The target is a 3-hydroxyacyl-CoA dehydrogenase NAD-binding domain-containing protein from Hyalangium sp.

Target sequence: MRVMVSPLVDMIRKREAKVGVVGLGYVGLPLGMAFAEAGFPVTGLDIDKRKIDKIAKGESYIKHIPSEPLAKLSTEGKLKATTDFAKAAEMDCIVICVPTPLTASREPDM

Starting binder: MSFRILIIVIAKLKEKGGKIALVIPFPNDGDNPLDFEVIRGDDDIDEEEKEEIAREFYELFRELYKKIVELMQ

Co-folded model of the target and the binder:
């Protein structure tokens, strides 16, 4: 008898897993866009409504990220954003980015 | 740019409930061991399934790595 793959793994391989990204800043927006471009349905969660509105309009708010690929993902429904963090409960996975600057831990201010 | 990021993935198991948390150092040099913890259902998920899920996410982040770094620059 074959061991079946986890249902979650199957959803990931098929790009069907619902991905929530917490924070749509300098790291989170690239993550969300990369997942969405790979085919995943992505919902970004951020307290800043201005980011939500810009994503809905397909307008980039990060200088080196062009608006065109963002607009494409938004129009296709692959990337959306909300301030409603209750949406996290609807996701198959939640991705959170925590910067870990080794400089701060290895080179104290004093 | 040479800062490190910890990517925390909280993944929900569809059929039996429970959650798995994965901590993935980024950028990844390709031989860092995956570090993950089960936040819920501590022993309800067998080790083989945990490893399968962790491997799948690790490979996914390796696949997406170049695009993510590109978009961060």

All structures and binding effects here are computed predictions, not laboratory measurements.

## Mutant 1

I68F+L71R+Q73L in the binder is expected to lower affinity. At the helix's far end, Phe68 trades the target's Ala34 for Val27 and Pro30, and Arg71 forms a salt bridge with target Glu37. The binder's Lys67 loses its own bridge there, so the charge pair is merely exchanged. Leu73, like the glutamine, only grazes the target.

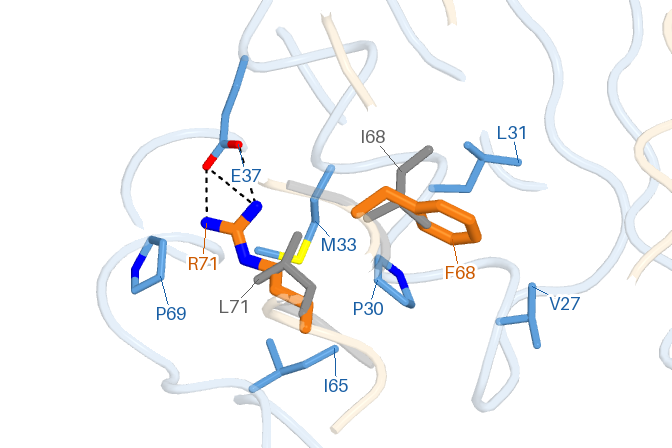
L71R and I68F near target Pro30, Leu31 and Glu37, with old side chains gray, new ones orange and target residues blue. Throughout, dashed lines are the polar contacts of just the one model drawn; the text follows the consensus of the predictions, so the two can differ.

## Mutant 2

For R4K+I10K+K12I, the predicted outcome is a loss of affinity. The binder's strand pairs with the target's through backbone hydrogen bonds, and that register slips: residue 4 moves from target Thr100 to Val98, and residue 10 from Ile94 to Asp92. Binder Leu6 and Ile8 lose their pairing, which may explain the cost.

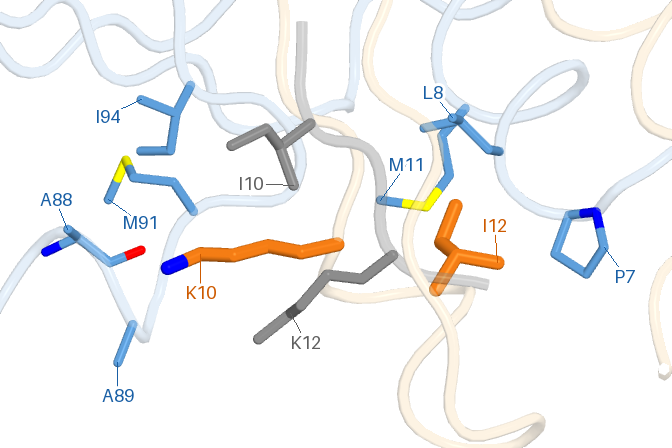
K12I and I10K near target Leu8, Met11 and Ile94, with the old binder laid onto the new pose.

## Mutant 3

What E56D+Q73F does to predicted binding is weaken it greatly. The binder's Glu56 lies against target Val9 and Ile12 and bridges to Arg13, and a shorter aspartate may not reach. No reliable pose emerges, however, and Phe73 could share the blame.

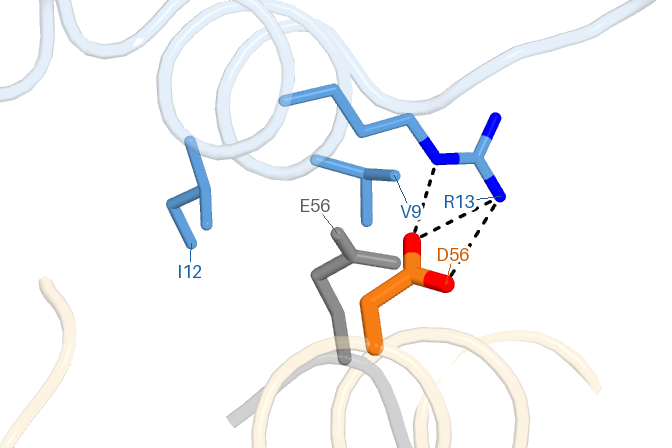
E56D beside target Val9, Ile12 and Arg13.

## Mutant 4

I10V+K12I+F61L is expected to leave affinity about the same. Strand residues 10 and 12 keep their backbone partners, target Ile94 and Asp92, although Ile12 cannot make the lysine's hydrogen bond to target Ala89. Leu61 replaces phenylalanine against target Phe35. The starting design remains the parent.

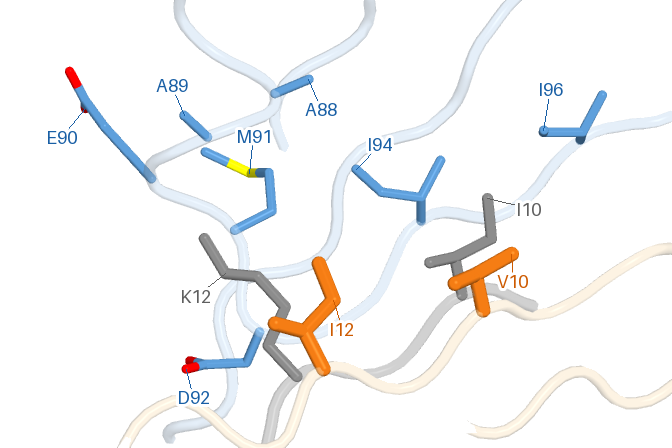
K12I and I10V near target Ala89, Asp92 and Ile94.

## Mutant 5

With I8T+K12I+F61L, the prediction is a gain of affinity. The strand slides two residues, opposite to the earlier slip: Thr8 pairs with target Val98 instead of Ile96, Ile10 with Ile96, and Ile12 with Ile94. Binder Ile7 and Leu13 now pack against target Val27 and Cys93, while Leu61 stays on Phe35.

Mutant 4 shares K12I+F61L without shifting, so Thr8, a polar but strand-friendly residue, plausibly tips the register, though retaining Ile10 may also matter. This becomes the parent.

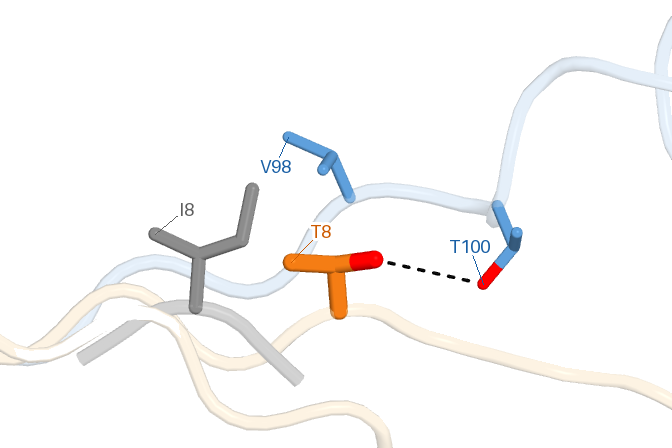
I8T beside target Val98 and Thr100, with the old binder laid onto the new pose.

## Mutant 6

What A11V+E15D does in the model is weaken binding. Val11 finds target Leu8, but the shorter Asp15 loses the glutamate's hydrogen bond to that residue's backbone and most of its contact with Pro7. The pose shifts, and binder Thr8 gives up target Val98 to Leu6, as in the starting register.

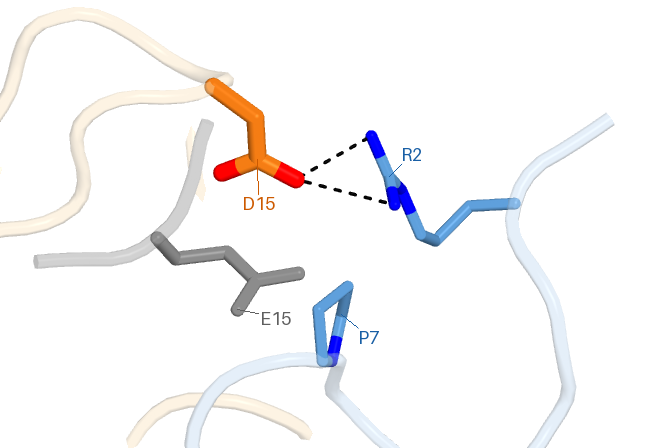
E15D near target Arg2 and Pro7, with the old binder laid onto the new pose.

## Mutant 7

I10V+E63P is expected to lower affinity sharply. Proline removes the salt bridge from binder Glu63 to target Arg15 and, lacking an amide hydrogen, probably disturbs the helix. The strand also slides back, with Val10 pairing with target Ile94 rather than Ile96.

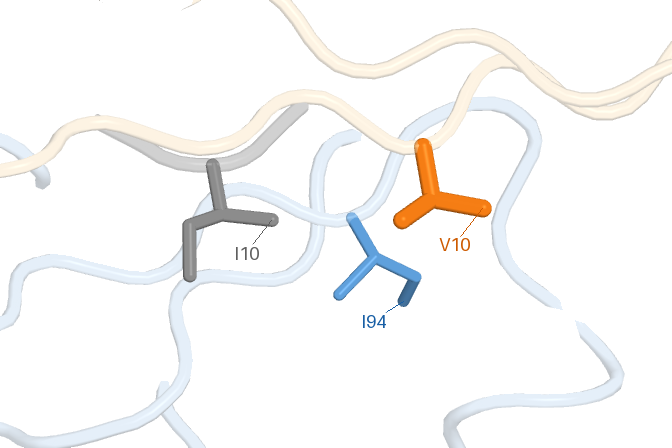
I10V beside target Ile94, with the old binder laid onto the new pose.

## Mutant 8

For D44N+E49D, the predicted outcome is a gain of affinity. Early in the helix, Glu49 rests on target Ser6, whereas Asp49 forms a salt bridge with target Arg2. That pairing is the likelier cause, since loop residue 44 makes no lasting contact in either form, but neither mutation is tried alone. Both carry forward in the new parent.

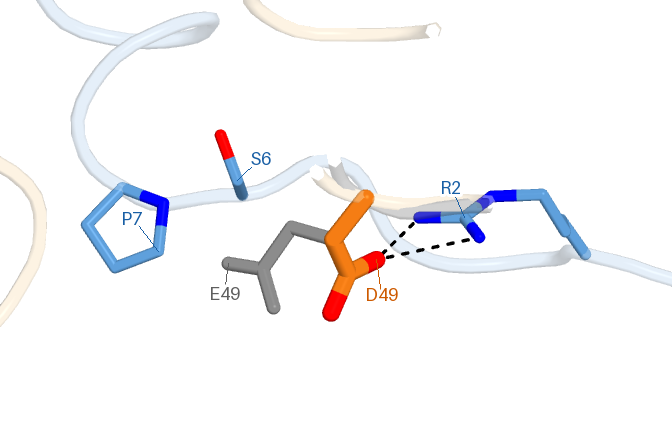
E49D near target Arg2, Ser6 and Pro7.

## Mutant 9

What L13M+I45V+I53L does to computed binding is weaken it greatly. Met13 leaves target Cys93 for Leu8, and Leu53 moves from target Ser6 to Leu8 and Val9. Residue 45 stays off the interface. Losing the strand's packing on Cys93 may be part of the cost.

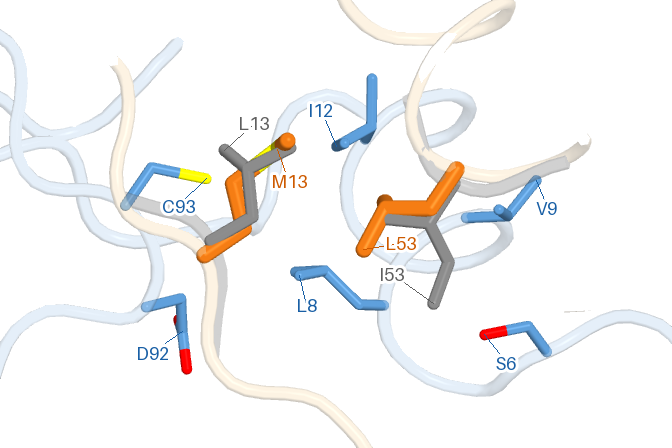
I53L and L13M near target Ser6, Leu8, Val9 and Cys93.

## Mutant 10

I10V+I45V+I53L is expected to lower affinity. Val10 keeps the backbone bond to target Ile96, and Leu53 again reaches target Leu8 and Val9. The contacts do not explain the loss, but its smaller size suggests that Met13 adds to the penalty in mutant 9.

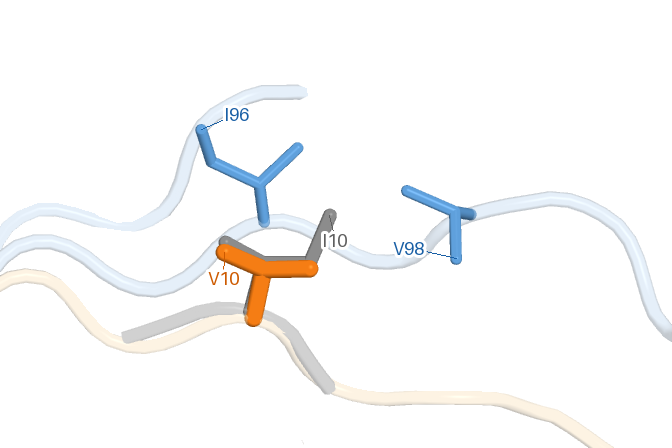
I10V beside target Ile96 and Val98.

## Mutant 11

With I5V+I53L+M72L, the prediction is a large loss of affinity. Yet Val5 gains a hydrogen bond to target Thr100, and Leu72 keeps the methionine's contacts while adding packing on target Tyr26. Leu53 sits as in the previous two mutants, and its recurrence makes it a suspect, though an unproven one.

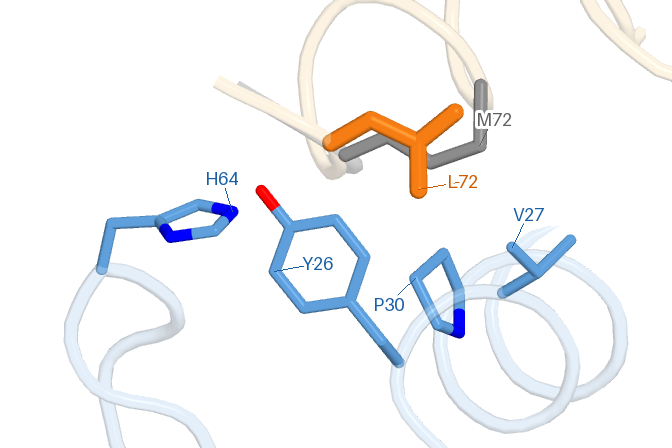
M72L among target Tyr26, Val27, Pro30 and His64.

## Mutant 12

What K14F+L64K+L71V does to predicted binding is weaken it severely. Phe14 packs on target Ile94 but cannot replace the lysine's hydrogen bonds to the Ala88 and Met91 backbone. Lys64 abandons target Phe35 for Ala34, bringing charge to a hydrophobic face. Val71 keeps target Pro30, while binder Glu63 loses its salt bridge. Any of these losses could contribute.

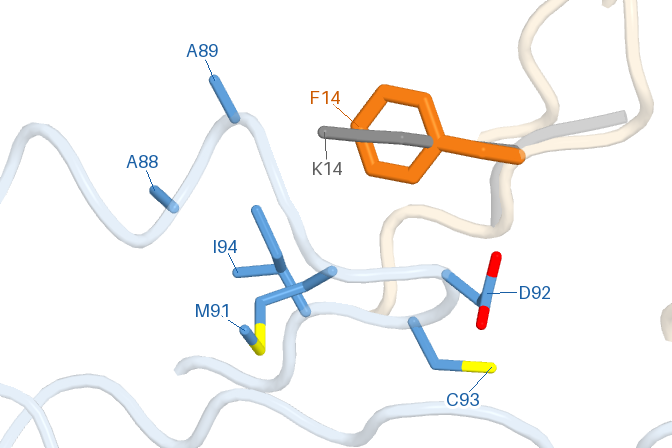
K14F near target Ala88, Met91, Asp92 and Ile94.

## Mutant 13

L6Y+L71W is expected to lower affinity. Residue 6 remains peripheral, while Trp71 spreads from target Pro30 onto Met33, Ala34, Glu37 and Ile65. Binder Glu63 again loses target Arg15, so the wider footprint may come at a price farther along the helix.

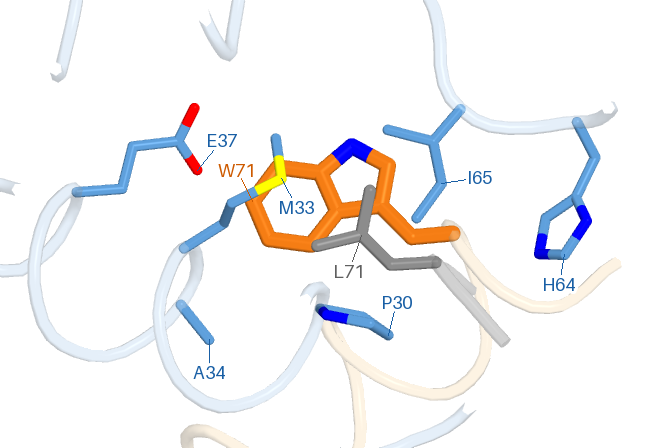
L71W against target Pro30, Met33, Ala34, Glu37 and Ile65.

## Mutant 14

For A11V+I68V, the predicted outcome is a loss of affinity. Residue 11 only brushes target Ile94, before and after. Val68 keeps target Leu31 but exchanges Ala34 for Pro30, and may fill this hydrophobic patch less well than isoleucine.

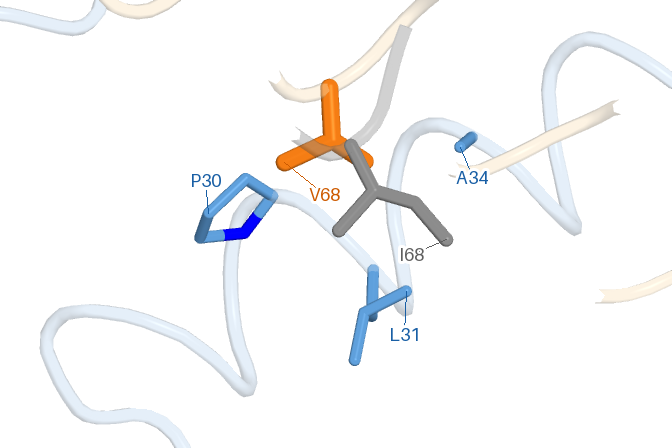
I68V beside target Pro30, Leu31 and Ala34.

## Mutant 15

What L6P+D49E+L71R does in the model is weaken binding. Pro6 gains contact with target Thr100 and Leu102, and Arg71 bridges to target Glu37. Restoring Glu49, however, exchanges the Arg2 salt bridge for packing on target Ser6, consistent with that bridge mattering.

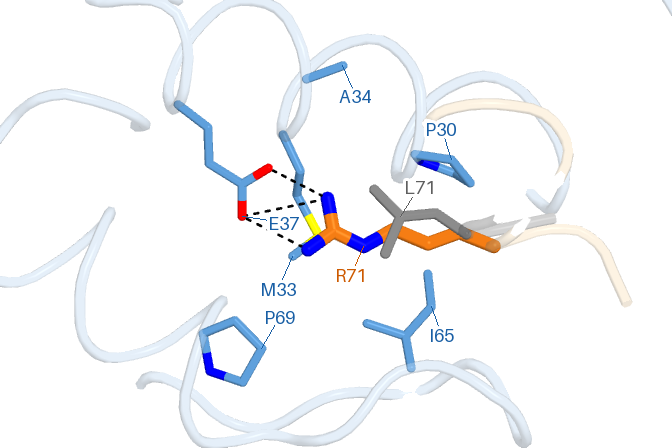
L71R near target Pro30, Met33, Glu37 and Ile65.

## Mutant 16

I10V+E15D+F57M is expected to lower affinity. Val10 stays paired, and Asp15 trades target Pro7 for Ser6 while holding Leu8. In the helix, Phe57 spans target Phe35, Cys93 and Val95, but Met57 retains only Cys93. The missing aromatic ring is a plausible cause.

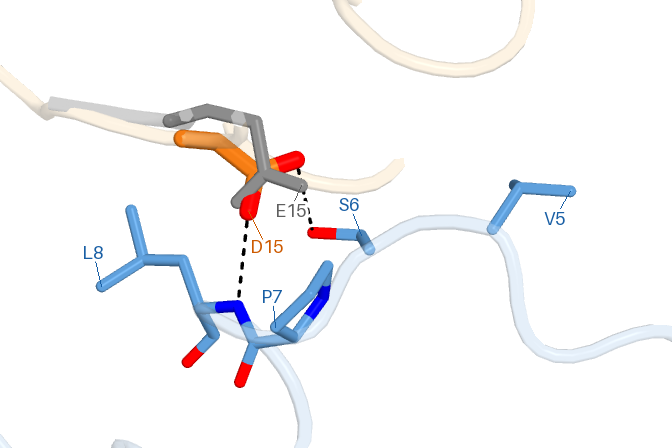
E15D near target Ser6, Pro7 and Leu8.

## Mutant 17

With R4T+D49W+E63D, the prediction is a loss of affinity. Trp49 lies along target Val5, Ser6 and Pro7 but gives up Arg2, and the shorter Asp63 no longer holds target Arg15. Residue 4 loses only a glancing contact. The new packing apparently cannot make up for the lost charge pairs.

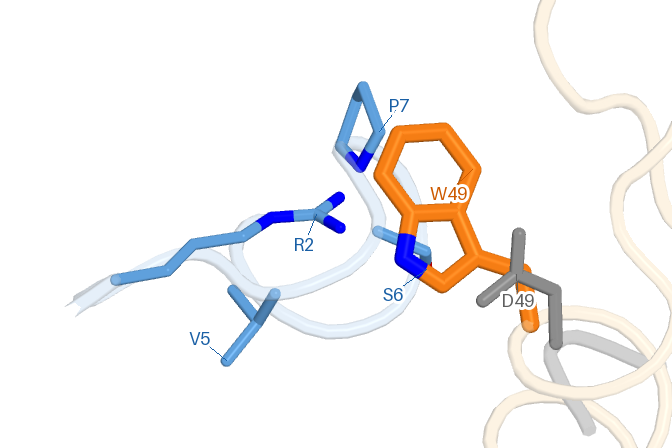
D49W near target Arg2, Val5, Ser6 and Pro7.

## Mutant 18

What I10V+I68V does to computed binding is weaken it. Val10 preserves the pairing with target Ile96, while Val68 holds target Leu31 and loses Ala34. Every substitution tried at 68 gives up Ala34, which suggests isoleucine fits best, though none is tested alone.

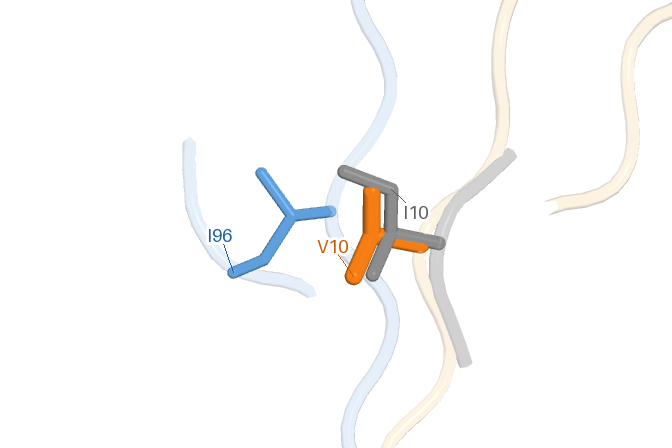
I10V beside target Ile96.

## What the target wants

The best design is mutant 8, carrying I8T+K12I+D44N+E49D+F61L. It has a confidently modelled interface and is predicted to bind far better than the start.

Final binder: MSFRILITVIAILKEKGGKIALVIPFPNDGDNPLDFEVIRGDDNIDEEDKEEIAREFYELLRELYKKIVELMQ

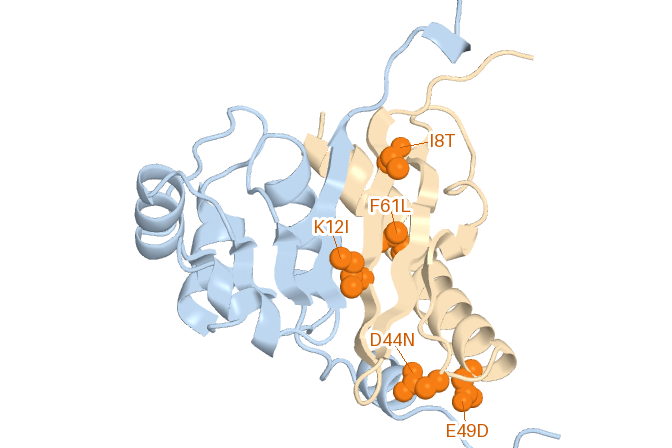
The final complex, with the target pale blue, the binder pale orange and side chains that differ from the start as orange spheres.

The predictions favor a binder strand whose Thr8, Ile10, Ile12 and Lys14 pair with target Val98, Ile96, Ile94 and Asp92. Beta-branched side chains suit the first three positions, lysine at 14 supplies hydrogen bonds to the target backbone, and Leu13 covers target Cys93.

On the binder's helix they favor a hydrophobic face: aromatic Phe57 and leucines 60, 61 and 64 around target Phe35, then Ile68, Leu71 and Met72 over the target helix from Val27 to Ala34. Complementary charges line its edge, with binder Glu48, Asp49 and Glu52 meeting target Arg2, Glu56 meeting Arg13, Glu63 meeting Arg15, and Lys67 meeting Glu37.

With the caveat that mutations come in groups, the predictions argue against shortening Glu56 or Glu63, putting proline in the helix or lysine at 64, replacing Ile53, Phe57 or Ile68, and adding bulk at 71 simply to touch more of the target.